Designing a nanobody against an HPr family phosphocarrier protein

The target was an HPr family phosphocarrier protein from Sediminispirochaeta.

Target sequence: MVERTAAIKNRAGIHVRPSGVIIGALNELPVDVRAESDGYEVELNSVMALLSLGLVAGDRVKLKIEGSEAQKYADQIVELFERRYDFPPKENTPQKE

Starting nanobody, numbered sequentially along the chain: QVKLQESGGGLVQPGESLTLSCAVSVRDFSKYSLGWYRQAPGKQREMVASIVPDGRTKYLDSVKGRFTVSRDNTKNTVKLQMNSLKPEDTAIYYCNAQSVVGSNGYDYWGQGTQVTVSS

This is the structural model for those sequences.
Amino acid sequence: MVERTAAIKNRAGIHVRPSGVIIGALNELPVDVRAESDGYEVELNSVMALLSLGLVAGDRVKLKIEGSEAQKYADQIVELFERRYDFPPKENTPQKE
Amino acid sequence: QVKLQESGGGLVQPGESLTLSCAVSVRDFSKYSLGWYRQAPGKQREMVASIVPDGRTKYLDSVKGRFTVSRDNTKNTVKLQMNSLKPEDTAIYYCNAQSVVGSNGYDYWGQGTQVTVSS
């Protein structure tokens, strides 16, 4: 079992769309992942489970990664949680008159 | 059809309070994850508060201790109590409801309510 901590960077938090991306990616890896935030822990086996953590930007989540290859995928799994999923605002958006 | 309607925005001075309310027209309201987001001009939309079906809450660090999110499952409402308002809290505030059906997730948004804190 490998433990890692991820800091949520997505400004909109881990809402339903990022949750779907993360769970989809985890389902393709040969690991089982549990996530804990503020004393509440879930298995990351569904979008609903991840969404139940209610993660906002700046939250830290502890990832408990199990499997014979847990160490191999640990950094990749942290990146999934720390990824920015939403587009930044455009700096020079033209306005039509 | 899911409909969300925010109310309670306005113009206030620094240090004042506002209460935002959102009416959510759904059958199984208690099963939704709810949240308040805000977007200031030129900035990304950010989640300021979330409240999940079992009532656990999360807050953006910059609003912790000042904002309180709550839900009333009998009235299908989610509220955001905003205390000690600062000019940096100026934004359009959006109510959000999220559901999962099978493996698919759905987001629903209100039209937003403006909160302006004078500088």
């Amino acid at each position: 079992m490998v433990e890692r901590t991820a800091a949520i960077k997505n400004r909109a938090g881990i809402h339903v769309r990022p949750s779907g991306v993360i769970i989809g990616a985890l389902n393709e890896l040969p690991v089982d992942v549990r996530a804990e935030s503020d004393g509440y822990e879930v298995e990351l086996n569904s979008v609903m489970a991840l969404l139940s953590l209610g993660l906002v930007a700046g939250d830290r989540v502890k990832l408990k990664i199990e499997g014979s290859e847990a160490q191999k995928y640990a950094d990749q799994i942290v990146e999934l949680f720390e990824r920015r999923y939403d587009f930044p605002p455009k700096e020079n958006t033209p306005q039509k008159e | 059809q899911v409909k969300l309607q925010e109310s309670g925005g306005g113009l206030v001075q620094p240090g004042e309070s506002l209460t935002l309310s959102c009416a959510v027209s759904v059958r199984d309201f208690s099963k939704y994850s709810l949240g308040w987001y805000r977007q200031a001009p030129g900035k990304q939309r950010e989640m300021v508060a979330s409240i999940v079906p079992d009532g656990r809450t999360k807050y953006l660090d910059s609003v912790k201790g000042r904002f309180t999110v709550s839900r009333d499952n009998t009235k299908n409402t989610v509220k955001l109590q905003m205390n000690s308002l600062k000019p940096e809290d100026t934004a359009i505030y959006y109510c959000n409801a999220q559901s999962v059906v099978g493996s698919n997730g759905y987001d629903y948004w209100g039209q937003g309510t403006q909160v302006t804190v004078s500088s």

All structures and effects described here were predicted by computation and judged at the binding interface, not measured.

1. The first candidate carried Arg56Phe/Gly105Gln. The binder's Arg56, in CDR2, had rested on the target's Tyr40 and hydrogen-bonded to its Ser52 backbone, while Gly105, in CDR3, only grazed the target's Val16. The result was predicted to be a far looser binder than the starting design, which remained the working design. No reliable pose emerged. Phenylalanine cannot donate arginine's hydrogen bond, a plausible cost, though either swap could have been responsible.

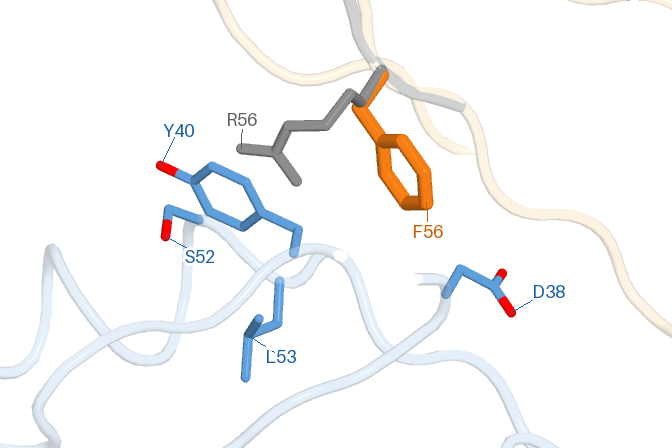
Arg56Phe laid onto the earlier pose near the target's Asp38, Tyr40, Ser52 and Leu53, with the old side chain gray, the new one orange and target residues blue. Only one of the repeated predictions is pictured each time, with dashes for its possible hydrogen bonds; the text follows the consensus of the predictions, so the two can differ.

2. Gly105Leu alone changed the CDR3 glycine that skimmed the target's Val16. Per the model, it probably boosted affinity, and the candidate became the working design. Leucine packed against the target's Val16 and Val47, and the binder's Gln98 also settled against Val16, although its Gln44 lost a hydrogen bond to the target's Asp86 backbone. The likely gain came from covering two nonpolar helix residues that glycine had no side chain to reach.

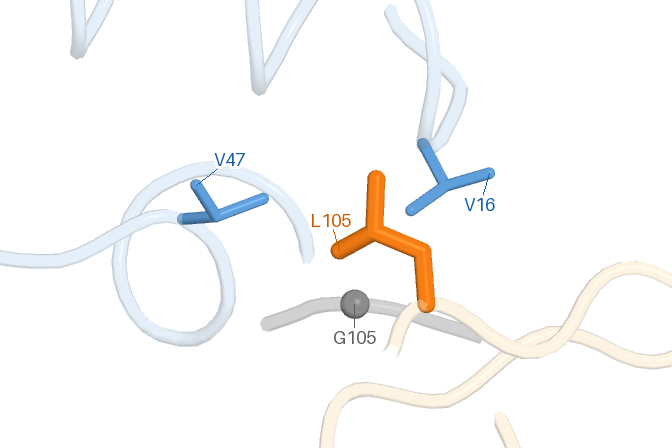
Gly105Leu with the target's Val16 and Val47.

3. Val100Tyr/Asn104Glu altered two CDR3 positions. Val100 had packed against the target's Val47 and Met48, whereas Asn104 had no lasting contact. The pair was predicted to disfavor binding heavily and was dropped. The complex could not be placed with confidence, so the cause stayed open. Tyrosine may have been too bulky for the valine's site, or the new negative charge may have disturbed the loop.

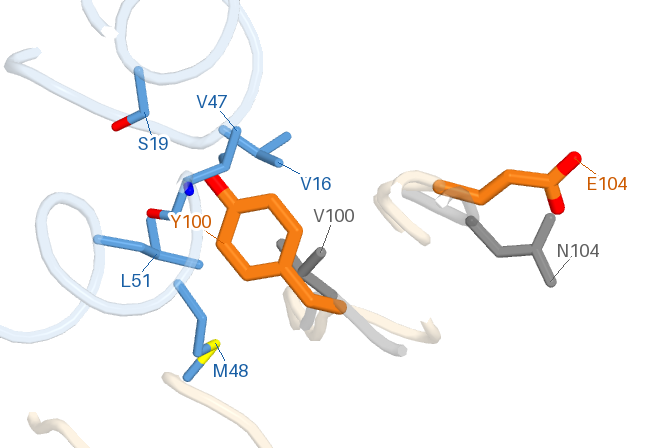
Val100Tyr/Asn104Glu laid onto the earlier pose near the target's Val16, Ser19, Val47, Met48 and Leu51.

4. In Ser33Ile/Tyr106Phe, the CDR1 serine had barely reached the target's Met48 and Leu51, and the CDR3 tyrosine had brushed its Val16. The computed call was that binding went up, and both swaps entered the working design. Ile33 packed against Met48 and Leu51, while Phe106 remained as peripheral as the tyrosine. A nonpolar side chain meeting a nonpolar helix face was the more visible explanation, but the swaps were not tested apart.

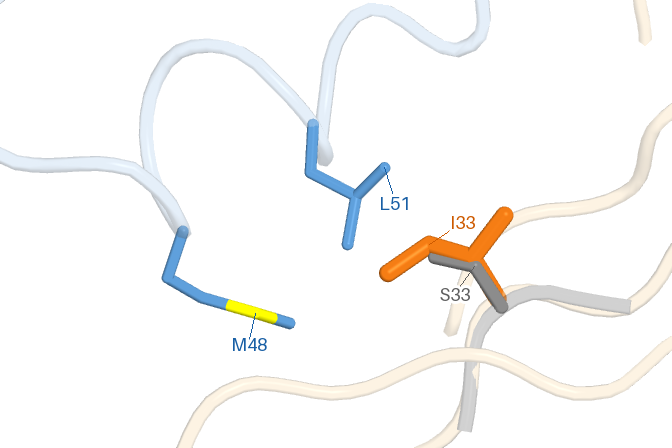
Ser33Ile with the target's Met48 and Leu51.

5. Next came Ile33Val/Gln98Arg. Ile33 had lain against the target's Met48 and Leu51. Gln98, in CDR3, had touched the target's His15, Val16 and Leu51 and hydrogen-bonded to the Val16 backbone. Predicted binding after the swaps was much weaker, and neither was kept. Val33 no longer reached Met48, and Arg98 retained its packing partners but lost the hydrogen bond. Placing a charge in largely nonpolar surroundings without that bond may have been costly.

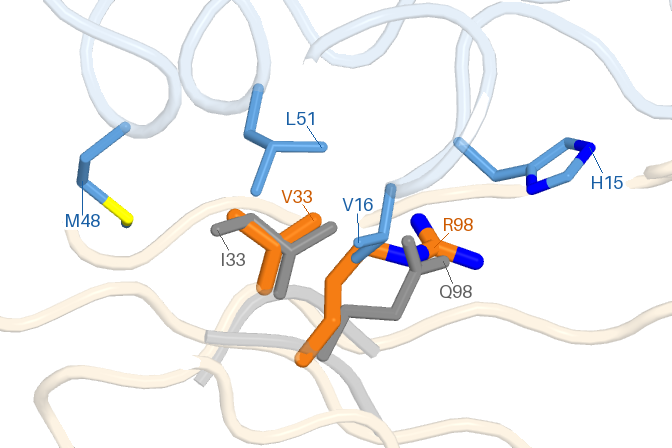
Gln98Arg/Ile33Val with the target's His15, Val16, Met48 and Leu51.

6. Ile33Phe/Val100Gln replaced the isoleucine on the target's Met48 and Leu51 and the valine on its Val47 and Met48. Set against the working design, this variant was expected to bind about the same, and it was not adopted. Phe33 kept both partners and added the target's Ser52, while Gln100 held Met48 but not Val47. The binder's Lys58 gained a hydrogen bond to the target's Leu53 backbone. Small gains and losses may have cancelled.

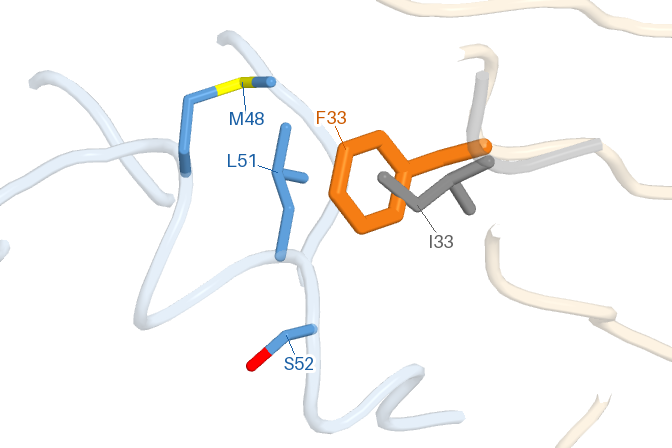
Ile33Phe with the target's Met48, Leu51 and Ser52.

7. Ser99Glu/Leu105Thr lay in CDR3, where Ser99 had lightly touched the target's Val16, Met48 and Leu51, and Leu105 had packed on Val16. The modelled binder was far looser than the working design and was set aside. Thr105 still contacted Val16 and also met the target's Val47, while Glu99 only grazed Val16. The contacts hardly explained so large a drop, although a carboxylate near this hydrophobic patch could have paid heavily for shedding water.

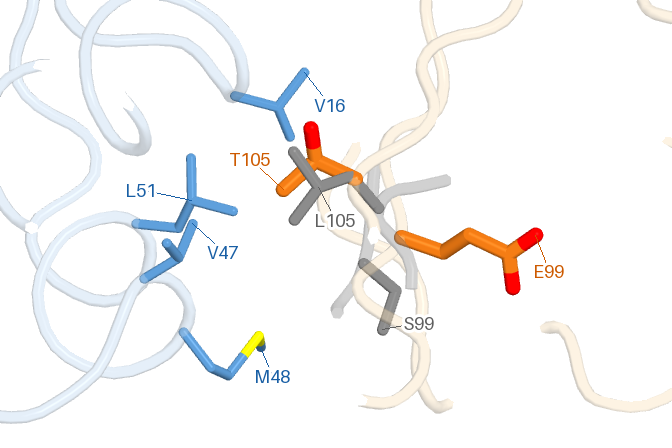
Leu105Thr/Ser99Glu with the target's Val16, Val47, Met48 and Leu51.

8. Ser50Lys/Tyr108Leu changed a CDR2 serine that hydrogen-bonded to the target's Gly54 backbone and a CDR3 tyrosine with no steady partner. The model suggested that this lowered affinity, so the working design stood. Lys50 lost the bond, Leu108 brushed the target's Asn92 and Gln95, and the pose shifted. The binder's framework residues Tyr37, Gln44 and Glu46 lost contacts with the target's Ala12, Arg84 and Arg11, respectively. Lysine was perhaps too long for a close approach to the backbone.

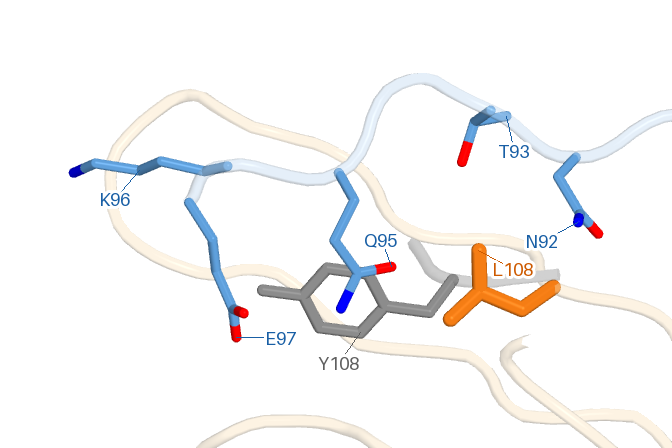
Tyr108Leu with the target's Asn92, Thr93, Gln95, Lys96 and Glu97.

9. Lys58Arg was a single swap in CDR2. The lysine had hydrogen-bonded to the target's Ser37, packed on its Asp38 and Gly54, and formed salt bridges with its Asp38 and Asp59. The swap disfavored binding in the prediction and was not retained. Arginine kept the Ser37 bond and the Asp59 bridge and added bonds to the target's Ser37 and Leu53 backbones, but it lost Asp38. Lysine's compact charged tip apparently suited this acidic site better, despite arginine's extra hydrogen bonds.

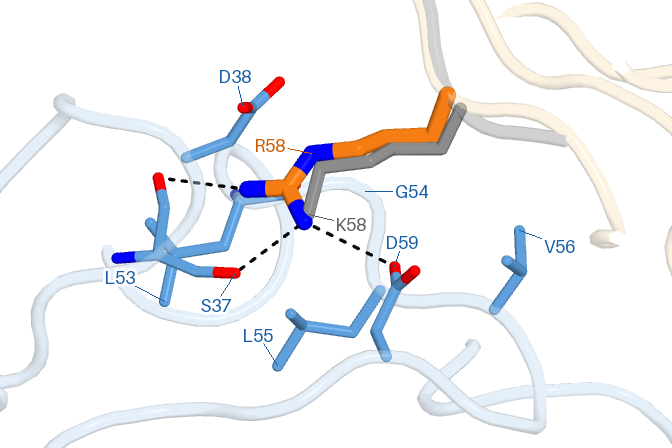
Lys58Arg with the target's Ser37, Asp38, Leu53, Gly54, Leu55, Val56 and Asp59.

10. Arg56Val/Ser99Val replaced the arginine that engaged the target's Tyr40 and Ser52 backbone, and the serine at the edge of its Val16, Met48 and Leu51. The prediction had binding sharply down, leaving the working design unchanged. There was no dependable pose to inspect. As in candidate 1, position 56 had lost its long hydrogen-bond donor, which pointed toward that arginine without clearing Val99.

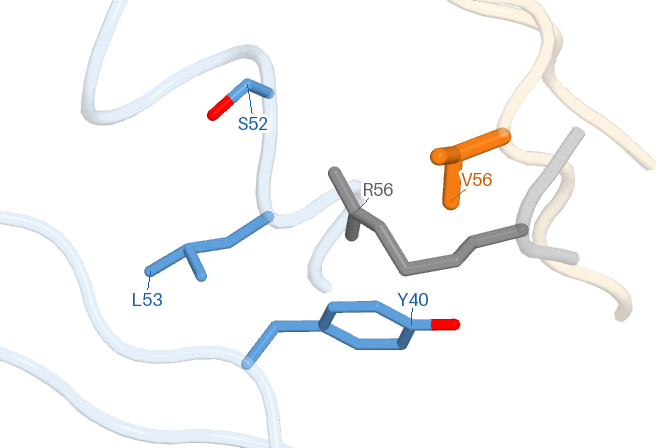
Arg56Val with the target's Tyr40, Ser52 and Leu53.

11. Ser99Thr/Leu105Phe enlarged two CDR3 residues, the serine that skimmed the target's Val16, Met48 and Leu51 and the leucine on its Val16. Binding afterward was predicted to be stronger, and this became the working design. Thr99 made the same light contacts as serine, while Phe105 spread across the target's Val16, Gly20 and Val47. The binder's Ser50 also packed against the target's Gly54. Glycine leaves room on a helix for a flat ring, which may have helped, though threonine's share was unknown.

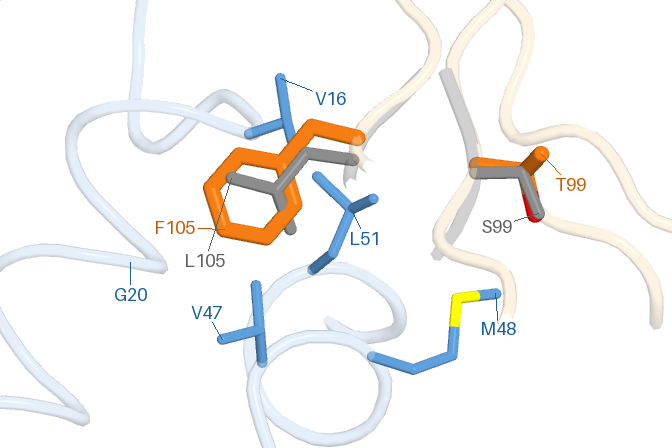
Leu105Phe/Ser99Thr with the target's Val16, Gly20, Val47, Met48 and Leu51.

12. Val52Leu/Thr99Asn involved two lightly engaged residues: CDR2's Val52 near the target's Ser52 and Gly54, and Thr99 near its Val16, Met48 and Leu51. Compared with the working design, the variant was computed to bind far more weakly and was discarded. Leu52 packed on the target's Ser52, and Asn99 drew away from Leu51. The binder's Ser50 and Lys58 lost their hydrogen bonds to the target's Gly54 and Ser37, suggesting that the larger leucine had displaced its CDR2 neighbors.

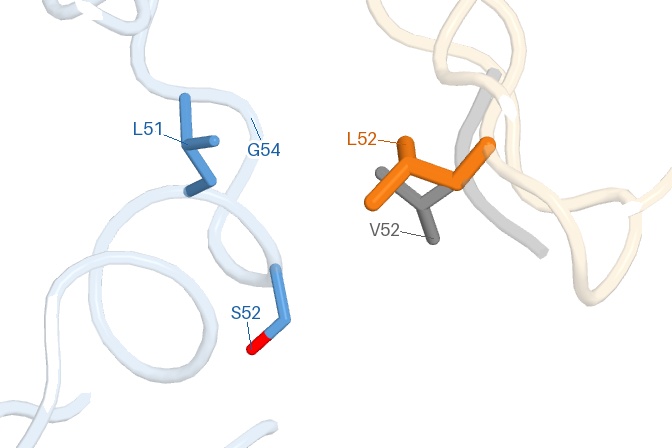
Val52Leu with the target's Leu51, Ser52 and Gly54.

13. Ser50Leu/Arg56Lys changed two CDR2 residues that bonded to the target's backbone, Ser50 at Gly54 and Arg56 at Ser52, the latter also lying on the target's Tyr40. The resulting binder was predicted to be much looser, and it went no further. Leu50 touched Gly54 but could not hydrogen-bond through its side chain. Lys56 left Tyr40 and bonded to the target's Leu53 backbone instead. Keeping the positive charge was not enough in this pair, perhaps because arginine's flat end mattered too.

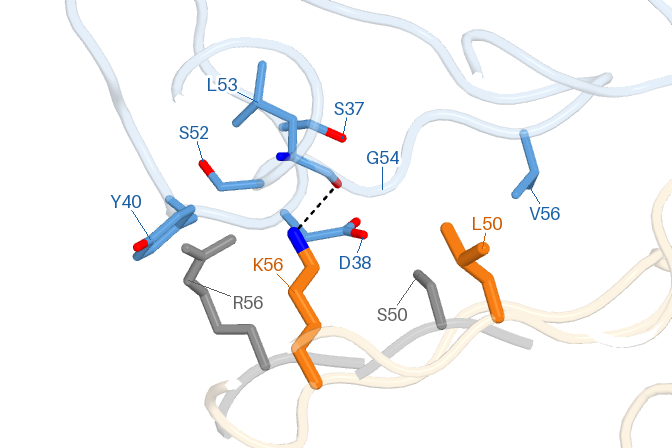
Arg56Lys/Ser50Leu with the target's Ser37, Asp38, Tyr40, Ser52, Leu53, Gly54 and Val56.

14. Ile33Ala/Phe105Ala trimmed the side chains covering the target's Met48 and Leu51 and its Val16, Gly20 and Val47. According to the model, affinity probably changed little, and the working design was retained. Ala33 only grazed Leu51 and Ala105 only grazed Val16, while the binder's Val52 gained packing on the target's Ser52. The contacts did not explain why so much lost packing cost so little. Evidently the two large side chains were not essential in this setting.

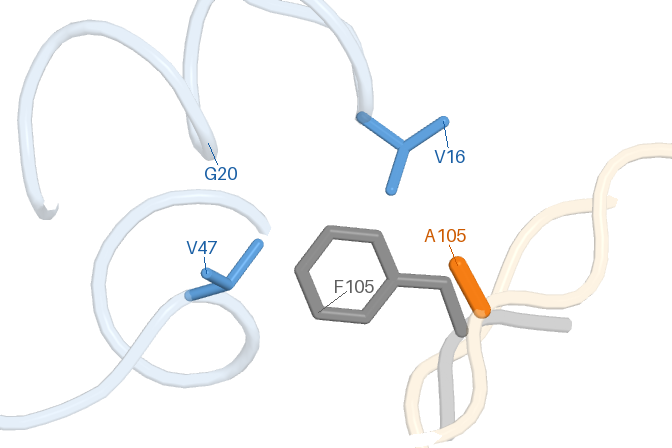
Phe105Ala with the target's Val16, Gly20 and Val47.

15. Val100Ile/Phe105Ala altered the valine on the target's Val47 and Met48 and the ring on its Val16, Gly20 and Val47. These CDR3 swaps were expected to disfavor binding and were left out. Ile100 kept the valine's partners, and Ala105 again barely reached Val16. Since candidate 14 had tolerated Ala105, the extra bulk at 100 was suspect, although the alanine might have behaved differently with Ile33 present.

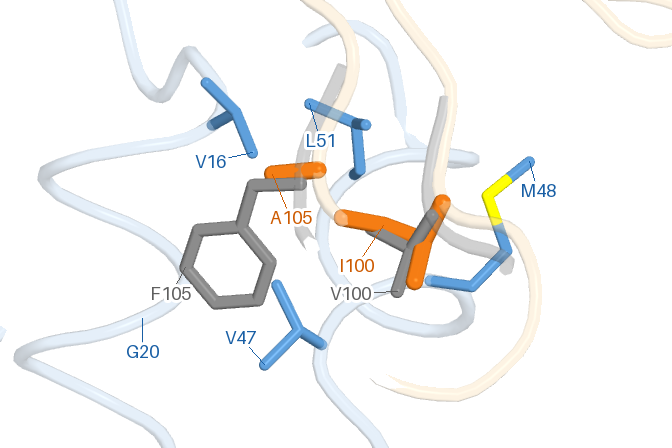
Val100Ile/Phe105Ala with the target's Val16, Gly20, Val47, Met48 and Leu51.

16. Asp54Glu/Val100Leu lengthened a CDR2 aspartate that brushed the target's Tyr40 and the valine against its Val47 and Met48. The modelled verdict was that binding fell steeply, so neither swap carried forward. Glu54 had no steady contact. Leu100 kept both partners, but the pose moved, and the binder's Gln98 and Phe105 lost the target's Leu51 and Gly20, respectively. Leucine may have wedged the surfaces apart where the more flexible glutamine had been tolerated, though Glu54 could also have contributed.

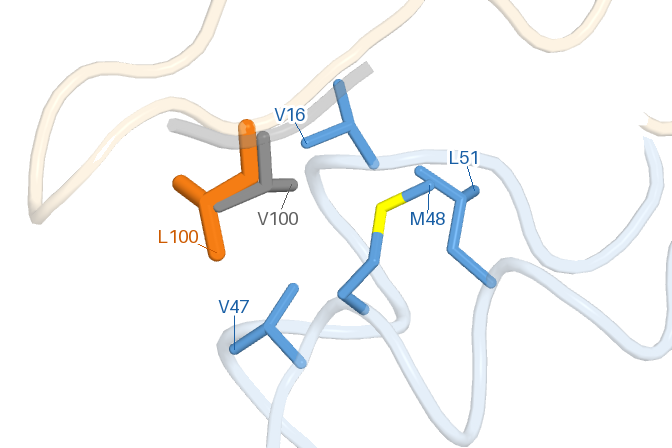
Val100Leu with the target's Val16, Val47, Met48 and Leu51.

17. Arg56Asn/Lys58Arg changed both basic residues of CDR2. Arg56 had engaged the target's Tyr40 and Ser52, and Lys58 its Ser37, Asp38, Gly54 and Val56. Computed binding was far weaker, and the pair was rejected. Asn56 scarcely reached Tyr40 and made no bond to Ser52, while Arg58 bridged to the target's Asp59 rather than Asp38. The drop exceeded that of Lys58Arg alone in an earlier design, suggesting an added cost from shortening residue 56.

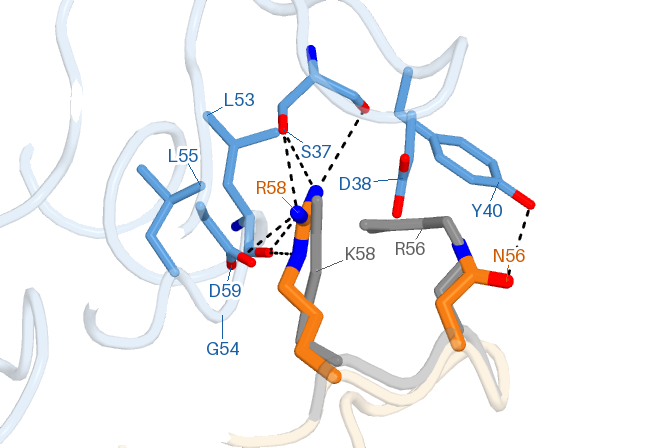
Lys58Arg/Arg56Asn with the target's Ser37, Asp38, Tyr40, Leu53, Gly54, Leu55 and Asp59.

18. Asp54Glu/Gln98Arg replaced the aspartate near the target's Tyr40 and the glutamine that lay among its His15, Val16 and Leu51, bonded to the Val16 backbone. Against the working design, the variant was predicted to bind much more weakly and was not kept. Glu54 found no stable partner, and Arg98 again lacked the backbone bond. The binder's Tyr37, Glu46 and Met47 also lost contacts with the target's Arg11 and Ala12. Arg98 was the likelier cause given candidate 5, but both swaps had appeared in other weakened pairs.

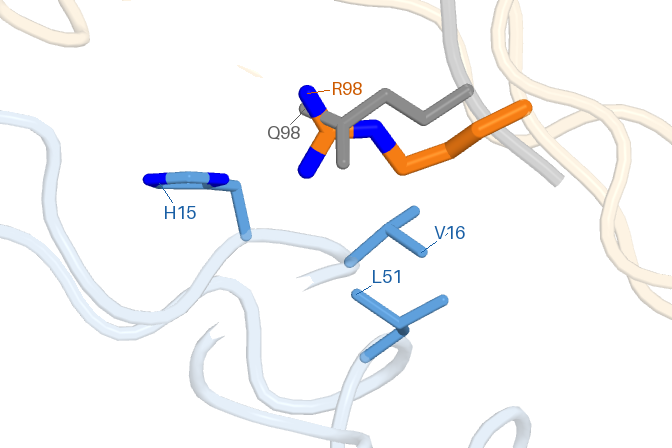
Gln98Arg with the target's His15, Val16 and Leu51.

The best design overall was candidate 11, which carried Ser33Ile/Ser99Thr/Gly105Phe/Tyr106Phe relative to the start. It had a confidently modelled interface and was predicted to bind far better than the starting nanobody.

Final sequence: QVKLQESGGGLVQPGESLTLSCAVSVRDFSKYILGWYRQAPGKQREMVASIVPDGRTKYLDSVKGRFTVSRDNTKNTVKLQMNSLKPEDTAIYYCNAQTVVGSNFFDYWGQGTQVTVSS

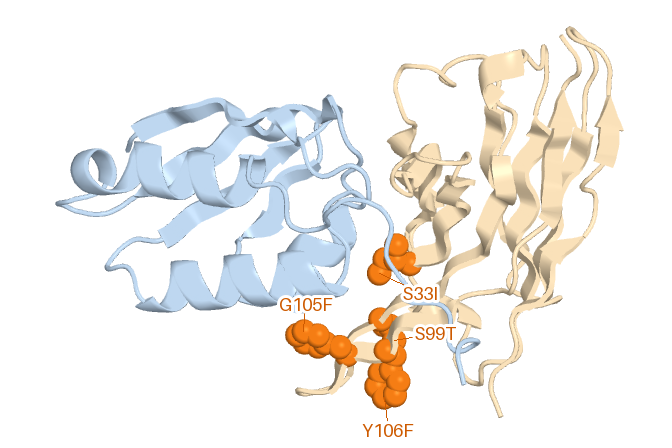
The whole final complex, with the target pale blue, the binder pale orange and side chains that differ from the start as orange spheres.

The predictions favored a binder that covered the target's hydrophobic helix surface while preserving the polar contacts around it. Ile33 lay on the target's Met48 and Leu51, a compact Val100 on its Val47 and Met48, and Phe105 on its Val16, Gly20 and Val47. Nonpolar side chains at 33 and 105 accompanied the gains, but only Gly105Leu was isolated, and alanine at both positions was tolerated.

The polar positions appeared less forgiving. The predictions favored a small Ser50 and a long Arg56 bonding to the target's Gly54 and Ser52 backbones, Lys58 at its Ser37 and Asp38, and a neutral Gln98 bonding to its Val16 backbone. The binder's framework, never varied, supplied further contacts: Glu46 formed a salt bridge with the target's Arg11, Met47 paired backbones with that arginine, Gln44 bonded to the target's Arg84 and Asp86, and Tyr37 and Leu60 packed on its Ala12 and Ala57.

The predictions disfavored arginine at binder position 58. On the less certain evidence of paired swaps, they also argued against replacing Arg56, enlarging residues 50, 52 or 54, placing a charge at 98 or 99, and putting a bulkier hydrophobic or aromatic residue at 100.